An antibody Fv against a Bifidobacterium MarR family regulator

A tyrosine on one of the target's helices sits where both chains of an antibody meet it, with aromatic side chains gathered around its ring. The target is a putative MarR family transcriptional regulator from Bifidobacterium, and the binder is an Fv, a paired heavy and light variable domain. Every structure and binding outcome here is computed, and none comes from an assay.

Target sequence: MDVKEVIDRSYDVWFGMNHFYEEWAKSHGMTDNTLMIFYVISSIGPDVTPRMIIDKLHLPKQTVTSTLNVMEGKGYITRETSPHSGREKVIRLTDYGQGISDSVLAQLYEMESGAYSQLSPEERDEFTRINQKLLDLLHLD

Starting Fv: VH: QITLKESGPTLVKPTQTLTLTCTVSGFSLTLYDVHWIRQPPGKALEWLGVIFISGRTYYNAAFMSRLTITKDNSKNQVVLTMNNMDPVDTATYYCARALGAILAFEYWGQGTLVTVSS VL: DIQMTQSPSSLSASVGDRVTITCKASQDIENDLAWYQQKPGKAPKLLIYDASTRHTGVPDRFSGSGYGTDFTFTISSLQPEDIATYFCQQYLRAPFTFGQGTKLEIK

Predicted starting complex, target first:
């Protein structure tokens, strides 16, 4: 398969993946941005700042800010001044937000595990290796 | 084939504790939350609370001093316990499942009428 | 708590009529609003969510609109099987709250 064909097919997969996750999040009552913020808080919390979220997700500051405002309005999070830093507020899940986060992230994991488990162990290893290699090659520019 | 079904007593005396069981089928309690909602005769529905897949609970503040929701994932059962019943608690009690974080309730049990009187 | 005020409380209409029911939230709920049908002795049935999205299997004659605090539910051409009570519900934040309902009767 030549390079042009690989690039063209890779775009099709990328568009399909983005669309799938947007629709999956929508069918679970949230935007994909809200879903990803729950994921980040779960993976690197408990004391997460808006800057840490921006850096992890590579999203514009305004996008993260507006998404956090929506989440606060729904009662998912609070913003608290850190006693160890006065510069930026810490994002914390409420008891309710924690329940929502636990539920949607478990459903996400179940859906993704259902797909990934149908790949052989070798296919899974090659998938991660090749994607990481490509990412590294793109950064050499 | 998603079903929820409420079972328990239909008559309770004032001050007694109500225990209702919601038995679910067609989905796993390890993947979906379950809510309890009640409807007094001729009145609006009242949301009581939720048990999340993790087992964490969240209750309507109006009821939280009397309300406990528990579950047994292996038995497909969610249990509502409400203490110190009063005649104003006479209602049809439902368990329900929502569209995830869209808290519109897609699946309902048929409901059970609980009458509180001496 | 967010209060849901629904009007009218009851309505009588003929088969084929256009029926409109309104629901007002005490604060901005964006489009986090659902509509339910409840027939006597039965559990509520979800008709509309996100203010305007029909749930699977719901006939086209049922529709919803609105954003913020003011919401409208419409039956474009009333059918005999539509005799029921209709409720709105907000789900922006817990506790989730319901309108008192509109009892719809057929003449």
């Amino acid at each position: 398969m030549d390079v042009k064909e690989v690039i063209d097919r890779s775009y099709d997969v990328w568009f399909g993946m983005n669309h799938f996750y947007e629709e999956w999040a929508k069918s679970h009552g949230m935007t994909d941005n809200t879903l990803m913020i729950f994921y980040v808080i779960s993976s690197i919390g408990p004391d997460v700042t808006p800057r840490m979220i921006i850096d992890k997700l590579h999203l514009p500051k305004q996008t993260v800010t507006s998404t956090l405002n929506v989440m606060e309005g729904k009662g998912y999070i609070t913003r608290e001044t850190s006693p160890h830093s006065g510069r930026e507020k810490v994002i914390r899940l409420t008891d309710y937000g924690q329940g929502i986060s636990d539920s949607v992230l478990a459903q996400l994991y179940e859906m993704e595990s259902g797909a990934y488990s149908q790949l052989s162990p070798e296919e899974r290893d090659e998938f991660t290796r090749i994607n990481q290699k490509l990412l590294d090659l793109l950064h050499l520019d | 084939q998603i079903t929820l079904k409420e079972s328990g007593p239909t008559l309770v005396k004032p001050t007694q504790t109500l225990t209702l069981t919601c038995t679910v089928s067609g989905f796993s309690l390890t993947l979906y939350d379950v809510h309890w909602i009640r409807q007094p005769p001729g009145k609006a529905l009242e949301w009581l609370g939720v048990i999340f897949i993790s087992g964490r609970t969240y209750y309507n503040a109006a009821f939280m001093s009397r309300l406990t929701i528990t579950k047994d994932n292996s038995k497909n059962q969610v249990v509502l316990t409400m203490n110190n019943m009063d005649p104003v608690d006479t209602a049809t009690y439902y368990c329900a499942r929502a569209l995830g974080a869209i808290l519109a309730f897609e699946y309902w049990g048929q409901g059970t009428l609980v009458t509180v009187s001496s | 708590d967010i209060q849901m005020t629904q009007s009218p409380s009851s309505l009588s209409a003929s088969v084929g009529d256009r029926v409109t029911i309104t629901c007002k939230a005490s604060q901005d709920i964006e489009n986090d609003l659902a509509w339910y049908q409840q027939k006597p002795g039965k559990a509520p049935k979800l008709l509309i969510y996100d203010a305007s999205t029909r749930h699977t299997g719901v006939p086209d004659r049922f529709s919803g609109s609105g954003y913020g605090t003011d919401f409208t539910f419409t039956i474009s051409s009333l059918q005999p099987e539509d005799i029921a009570t209709y409720f709105c519900q907000q789900y922006l934040r817990a506790p989730f709250t319901f309108g008192q309902g509109t009892k719809l009767e057929i003449k």

Numbering runs sequentially along each chain, not by an antibody scheme. That tyrosine is target Tyr96, and its partners in the starting model are heavy Phe52, heavy Tyr58 and light Phe96. The heavy CDR-H1 and CDR-H2 loops follow the target's helical stretch from Asp95 to Glu110, while CDR-H3 reaches target His28 and Gly29. The light chain also covers the region around target Gly73 and Lys74. Each mutant below makes one mutation in the running best and is compared with it.

1. With heavy I53V in place, the Fv is predicted to bind better than the starting design. In CDR-H2, the isoleucine rests against target Asp102, Ser103 and Ala106. Valine, one carbon smaller, keeps only the contact with Ser103, but its backbone now forms a hydrogen bond to that serine. A likely reading is that the smaller side chain lets the loop settle against the helix, and that this is worth more than the lost contacts. This mutant becomes the running best.

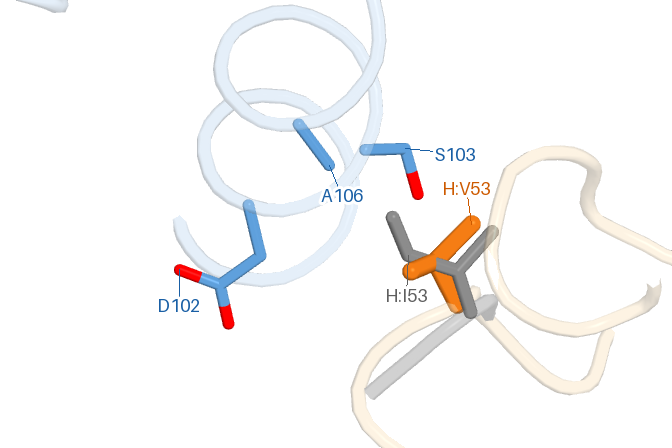
Heavy I53V beside target Asp102, Ser103 and Ala106, with the old side chain in gray, the new one in orange and the target's residues in blue. In every panel, a dashed line is a polar contact in that particular model; the text counts only contacts that most of the models share.

2. Against the running best, heavy T30D is predicted to leave binding about the same. This CDR-H1 threonine only grazes target Ala106, and aspartate does likewise. The position seems too peripheral for an added negative charge to matter much, and heavy Thr30 stays.

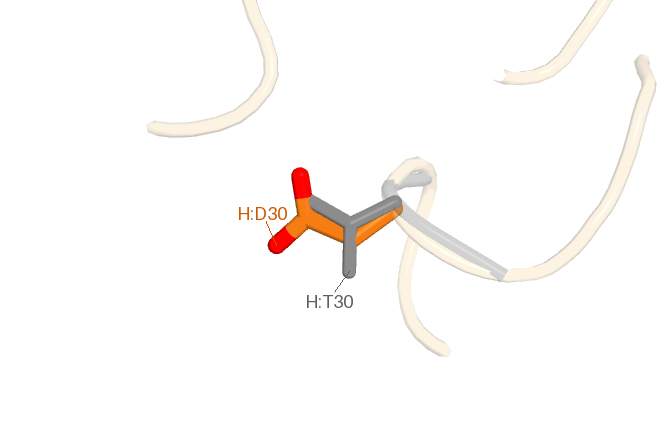
Heavy T30D, with no target residue near enough to be drawn.

3. Light R93K is computed to be roughly neutral for binding. The arginine in CDR-L3 forms a hydrogen bond to the backbone of target Gly73 and lies against Lys74. Lysine keeps the positive charge but gives up the hydrogen bond and only brushes those residues. That suggests the bond contributes little by itself. The running best keeps its arginine.

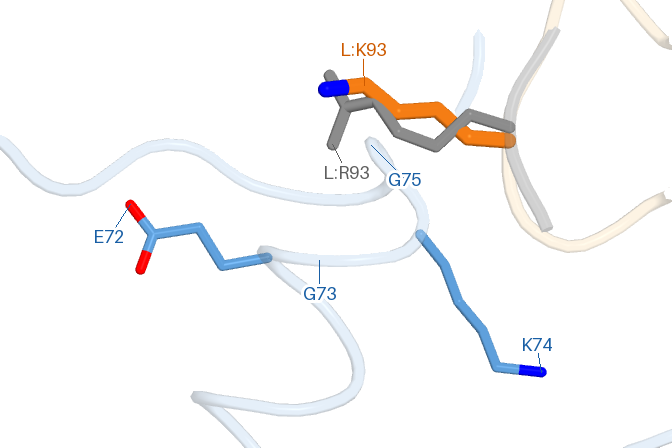
Light R93K beside target Glu72, Gly73, Lys74 and Gly75.

4. Heavy A101K alters CDR-H3, and the modelled grip on the target loosens greatly. Alanine here makes a backbone-to-backbone hydrogen bond with target His28. Lysine reaches further, touching target His28, Ser103 and Val104, but the hydrogen bond is gone. A charged amine is costly to pull out of water, and none of these neighbors offers a negative charge in return. That cost and the lost bond probably outweigh the added contact. The mutation is dropped.

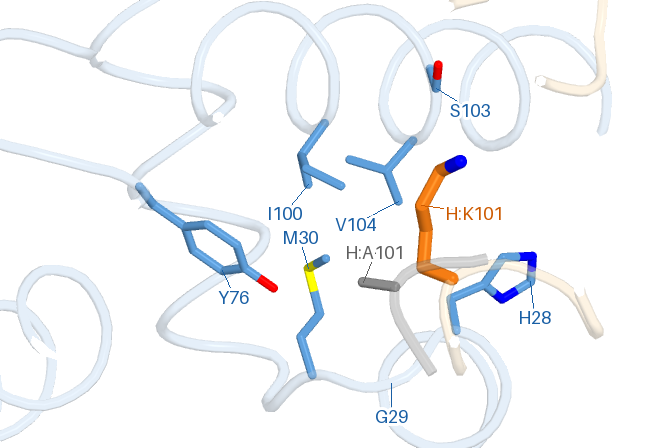
Heavy A101K among target His28, Gly29, Met30, Tyr76, Ile100, Ser103 and Val104.

5. For heavy Y58F, the prediction comes out about even. Removing the hydroxyl from this CDR-H2 tyrosine leaves a ring that still leans on target Tyr96, so the ring appears to be the useful part. Elsewhere, light Arg93 loses its contact with target Lys74, with no evident net cost. Heavy Tyr58 is retained.

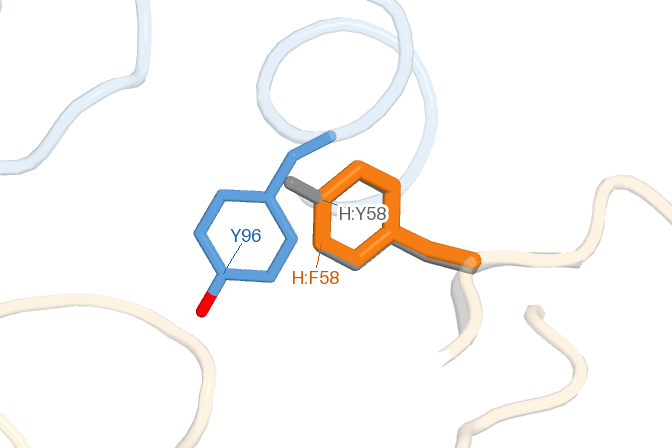
Heavy Y58F next to target Tyr96.

6. Heavy L31N is a large loss for predicted binding. The CDR-H1 leucine makes a hydrogen bond from its backbone to target Gln107 and lays its side chain against Glu110. Asparagine preserves the hydrogen bond but loses the contact with Glu110. Even a glutamate has a nonpolar stem, which leucine can cover and a polar amide of similar size suits less well. That may explain the drop, although it is steep for so modest a change in contacts. Heavy Leu31 stays.

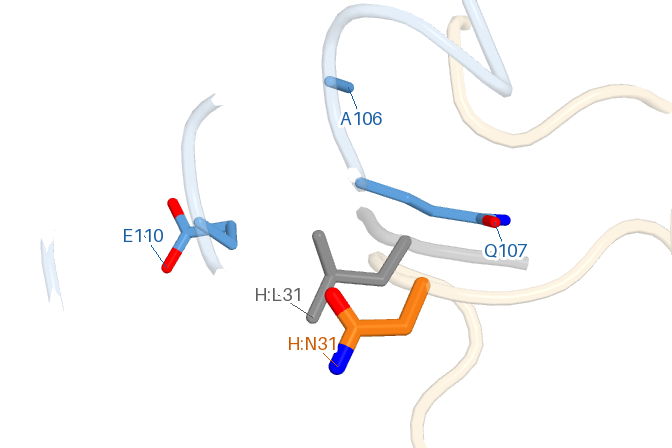
Heavy L31N beside target Ala106, Gln107 and Glu110.

7. With heavy V53L, the Fv is expected to bind worse than the running best. Leucine still touches target Ser103 and regains the Ala106 contact that isoleucine had, but the backbone hydrogen bond to Ser103 disappears. Both larger side chains tried at this CDR-H2 position lack that bond, and both rank below valine. The inference is that a close approach to the helix matters more here than extra hydrophobic surface. Valine is carried forward.

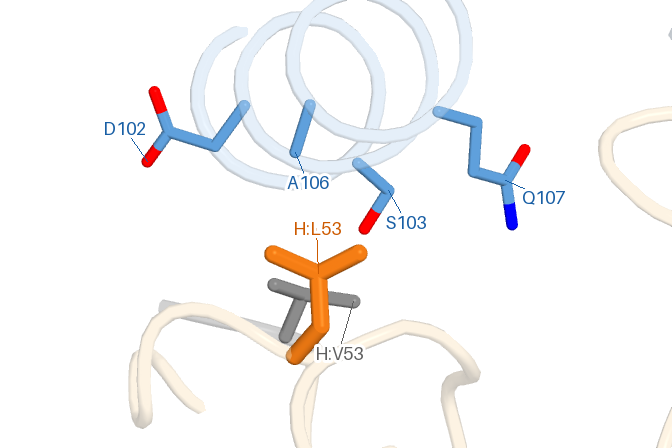
Heavy V53L beside target Asp102, Ser103, Ala106 and Gln107.

8. Compared with the running best, light R93Y is predicted to make a poorer binder. Tyrosine keeps arginine's hydrogen bond to the backbone of target Gly73 and its contact with Lys74, and it also presses against Gly73. The contacts therefore do not explain the loss. Since lysine is tolerated, this CDR-L3 position may prefer a flexible, positively charged side chain to a rigid, neutral ring. Light Arg93 remains.

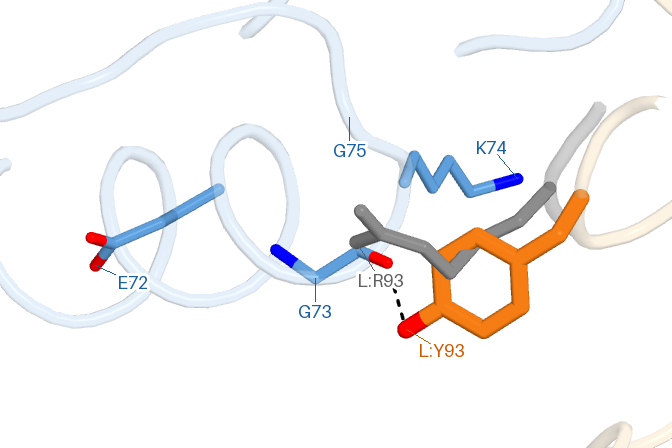
Light R93Y beside target Glu72, Gly73, Lys74 and Gly75.

9. Light A94P is favorable for binding in the model. Both alanine and proline at this CDR-L3 position sit against target Tyr96, and the new contact appears on the other chain, where heavy Tyr58 now reaches target Asp95. Proline restricts the backbone and offers a nonpolar ring that pairs well with aromatic side chains. It may steady the loop and adjust how both chains sit around the target's tyrosine. This mutant, which also carries heavy I53V, becomes the running best.

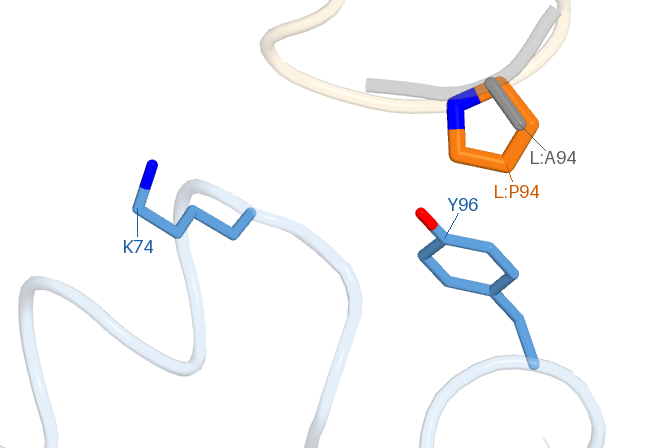
Light A94P with target Lys74 and Tyr96.

10. Heavy R56K changes CDR-H2, and the predicted grip stays much as it was. Arginine forms a salt bridge with target Asp95 and lies along Asp95 and Gln98. Lysine keeps only the Gln98 contact, and nearby heavy Ser54 loses its hydrogen bond to target Asp102. The contacts alone would suggest a loss. Perhaps these polar pairings earn little because water competes for the same groups. Heavy Arg56 is kept.

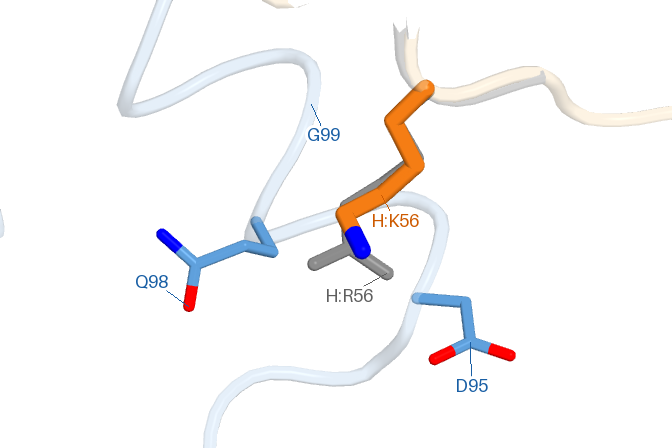
Heavy R56K beside target Asp95, Gln98 and Gly99.

11. For light L92Y, the computed verdict on binding is about neutral. The CDR-L3 leucine just skims target Gly73 and Lys74, whereas tyrosine makes fuller contact with both. Light Glu30 also gains a salt bridge to target Lys74. These additions bring no clear benefit, a reminder that a busier interface need not be a better one. Light Leu92 stays.

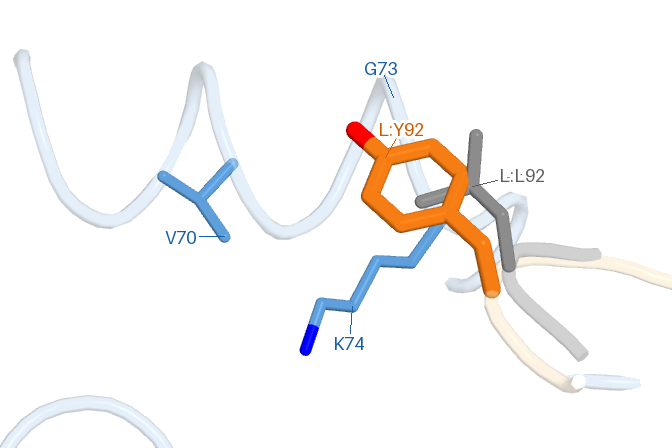
Light L92Y beside target Val70, Gly73 and Lys74.

12. Heavy A101F is a predicted gain for binding. Phenylalanine preserves alanine's backbone-to-backbone hydrogen bond with target His28, while its ring extends from CDR-H3 to nestle among target His28, Met30, Ile100, Ser103, Val104 and Gln107. The methionine, isoleucine and valine give this patch a hydrophobic character. Alanine seems too short to use it, and lysine brings a charge to it and loses the backbone bond. An uncharged ring that fills the space and keeps the bond plausibly avoids both problems. The mutation joins heavy I53V and light A94P in the running best.

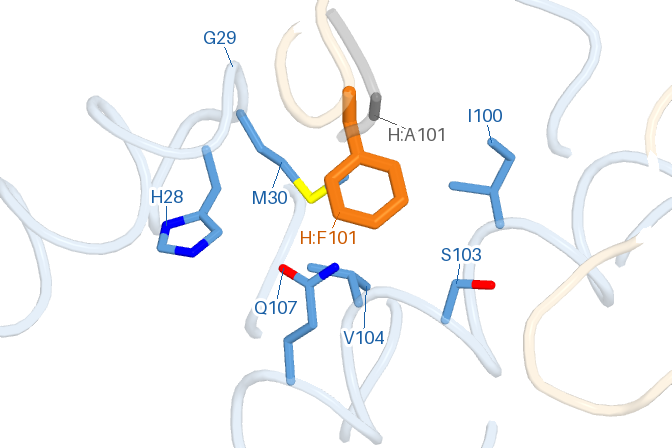
Heavy A101F among target His28, Gly29, Met30, Ile100, Ser103, Val104 and Gln107.

13. Carrying heavy T30I, the Fv is expected to bind about as well as the running best. Like threonine, isoleucine makes only glancing contact with target Ala106. Polar, acidic and hydrophobic side chains all behave alike at this CDR-H1 position, as one would expect at the edge of an interface. Threonine is retained.

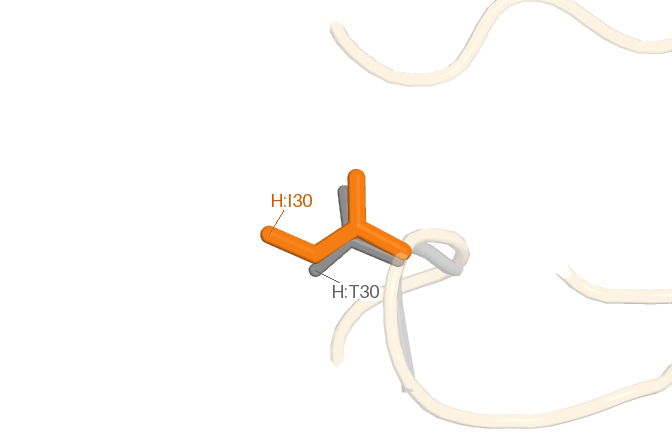
Heavy T30I, with no target residue near enough to be drawn.

14. Set against the running best, heavy S54T leaves predicted binding essentially unchanged. The CDR-H2 serine touches target Asp102 and forms a hydrogen bond to it. Threonine stays in contact but makes no such bond, despite having a hydroxyl of its own. Either the bond is worth little or the added methyl group makes up for it. Heavy Ser54 stays.

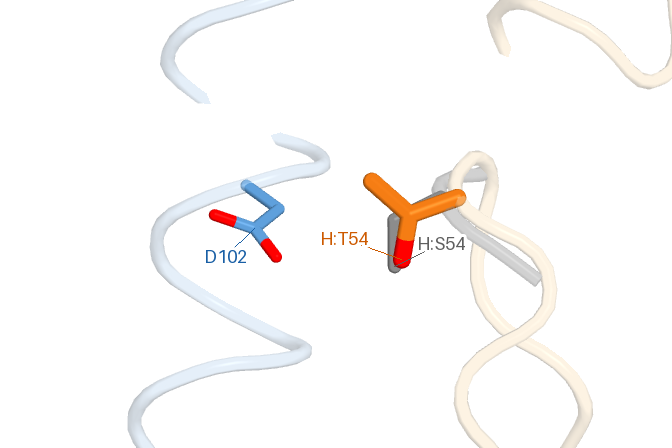
Heavy S54T next to target Asp102.

15. Heavy I102L is close to neutral for modelled binding. Isoleucine and leucine are the same size and differ in where they branch, and in CDR-H3 either one rests on target Gly29. Glycine has no side chain to fit around, which may be why both shapes serve. The running best keeps isoleucine.

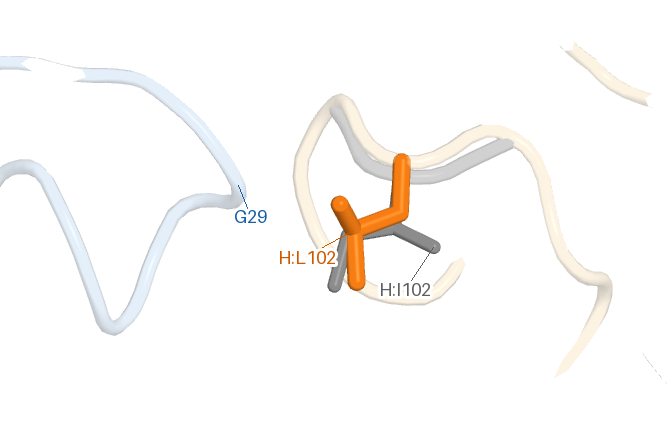
Heavy I102L next to target Gly29.

16. Heavy S54N puts an amide in CDR-H2, and the computed hold on the target remains about the same. Like threonine, asparagine keeps serine's contact with target Asp102 and loses the hydrogen bond. With chemically different replacements faring alike, the simpler inference is that this bond is dispensable. Serine is kept.

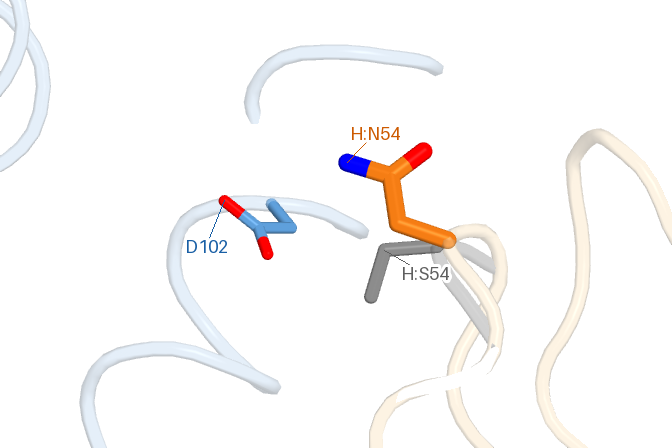
Heavy S54N next to target Asp102.

The best design overall is mutant 12, which combines heavy I53V, light A94P and heavy A101F. It is predicted to bind far better than the starting Fv, and its interface is modelled with confidence.

Final Fv: VH: QITLKESGPTLVKPTQTLTLTCTVSGFSLTLYDVHWIRQPPGKALEWLGVIFVSGRTYYNAAFMSRLTITKDNSKNQVVLTMNNMDPVDTATYYCARALGFILAFEYWGQGTLVTVSS VL: DIQMTQSPSSLSASVGDRVTITCKASQDIENDLAWYQQKPGKAPKLLIYDASTRHTGVPDRFSGSGYGTDFTFTISSLQPEDIATYFCQQYLRPPFTFGQGTKLEIK

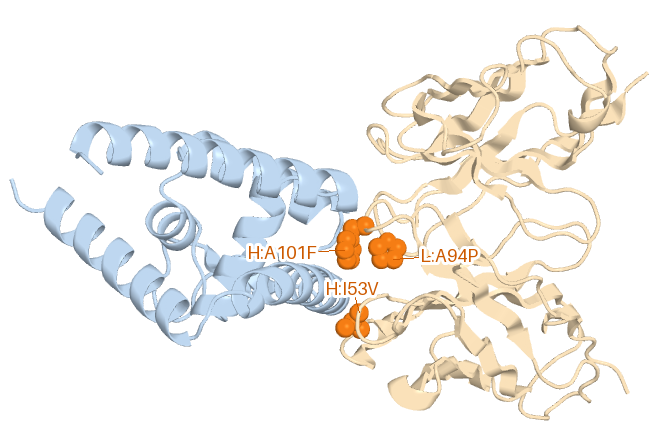
The whole final complex, with the target in pale blue, the binder in pale orange and the side chains that differ from the start as orange spheres.

So what does this target want from a binder? The predictions favor nonpolar side chains sized to fit while leaving backbone hydrogen bonds intact. Heavy position 101 does best with phenylalanine, which reaches target Met30, Ile100 and Val104 while its backbone pairs with His28. Heavy position 53 does best with the compact valine, bonded through its backbone to target Ser103, and heavy position 31 favors leucine against target Gln107 and Glu110. Around target Tyr96, the favored arrangement is proline at light position 94 alongside the rings of heavy Phe52, heavy Tyr58 and light Phe96, although no mutant tests the two phenylalanines. Also untested are the hydrogen bond from heavy Asp33 to target Ser103 and the salt bridge from light Asp32 to target Lys74.

The predictions tolerate the substitutions tried at heavy positions 30, 54, 56, 58 and 102 and light position 92, and they accept either arginine or lysine at light position 93. They argue against lysine at heavy position 101 and asparagine at heavy position 31 most strongly, and also against the bulkier leucine or isoleucine at heavy position 53 and tyrosine at light position 93.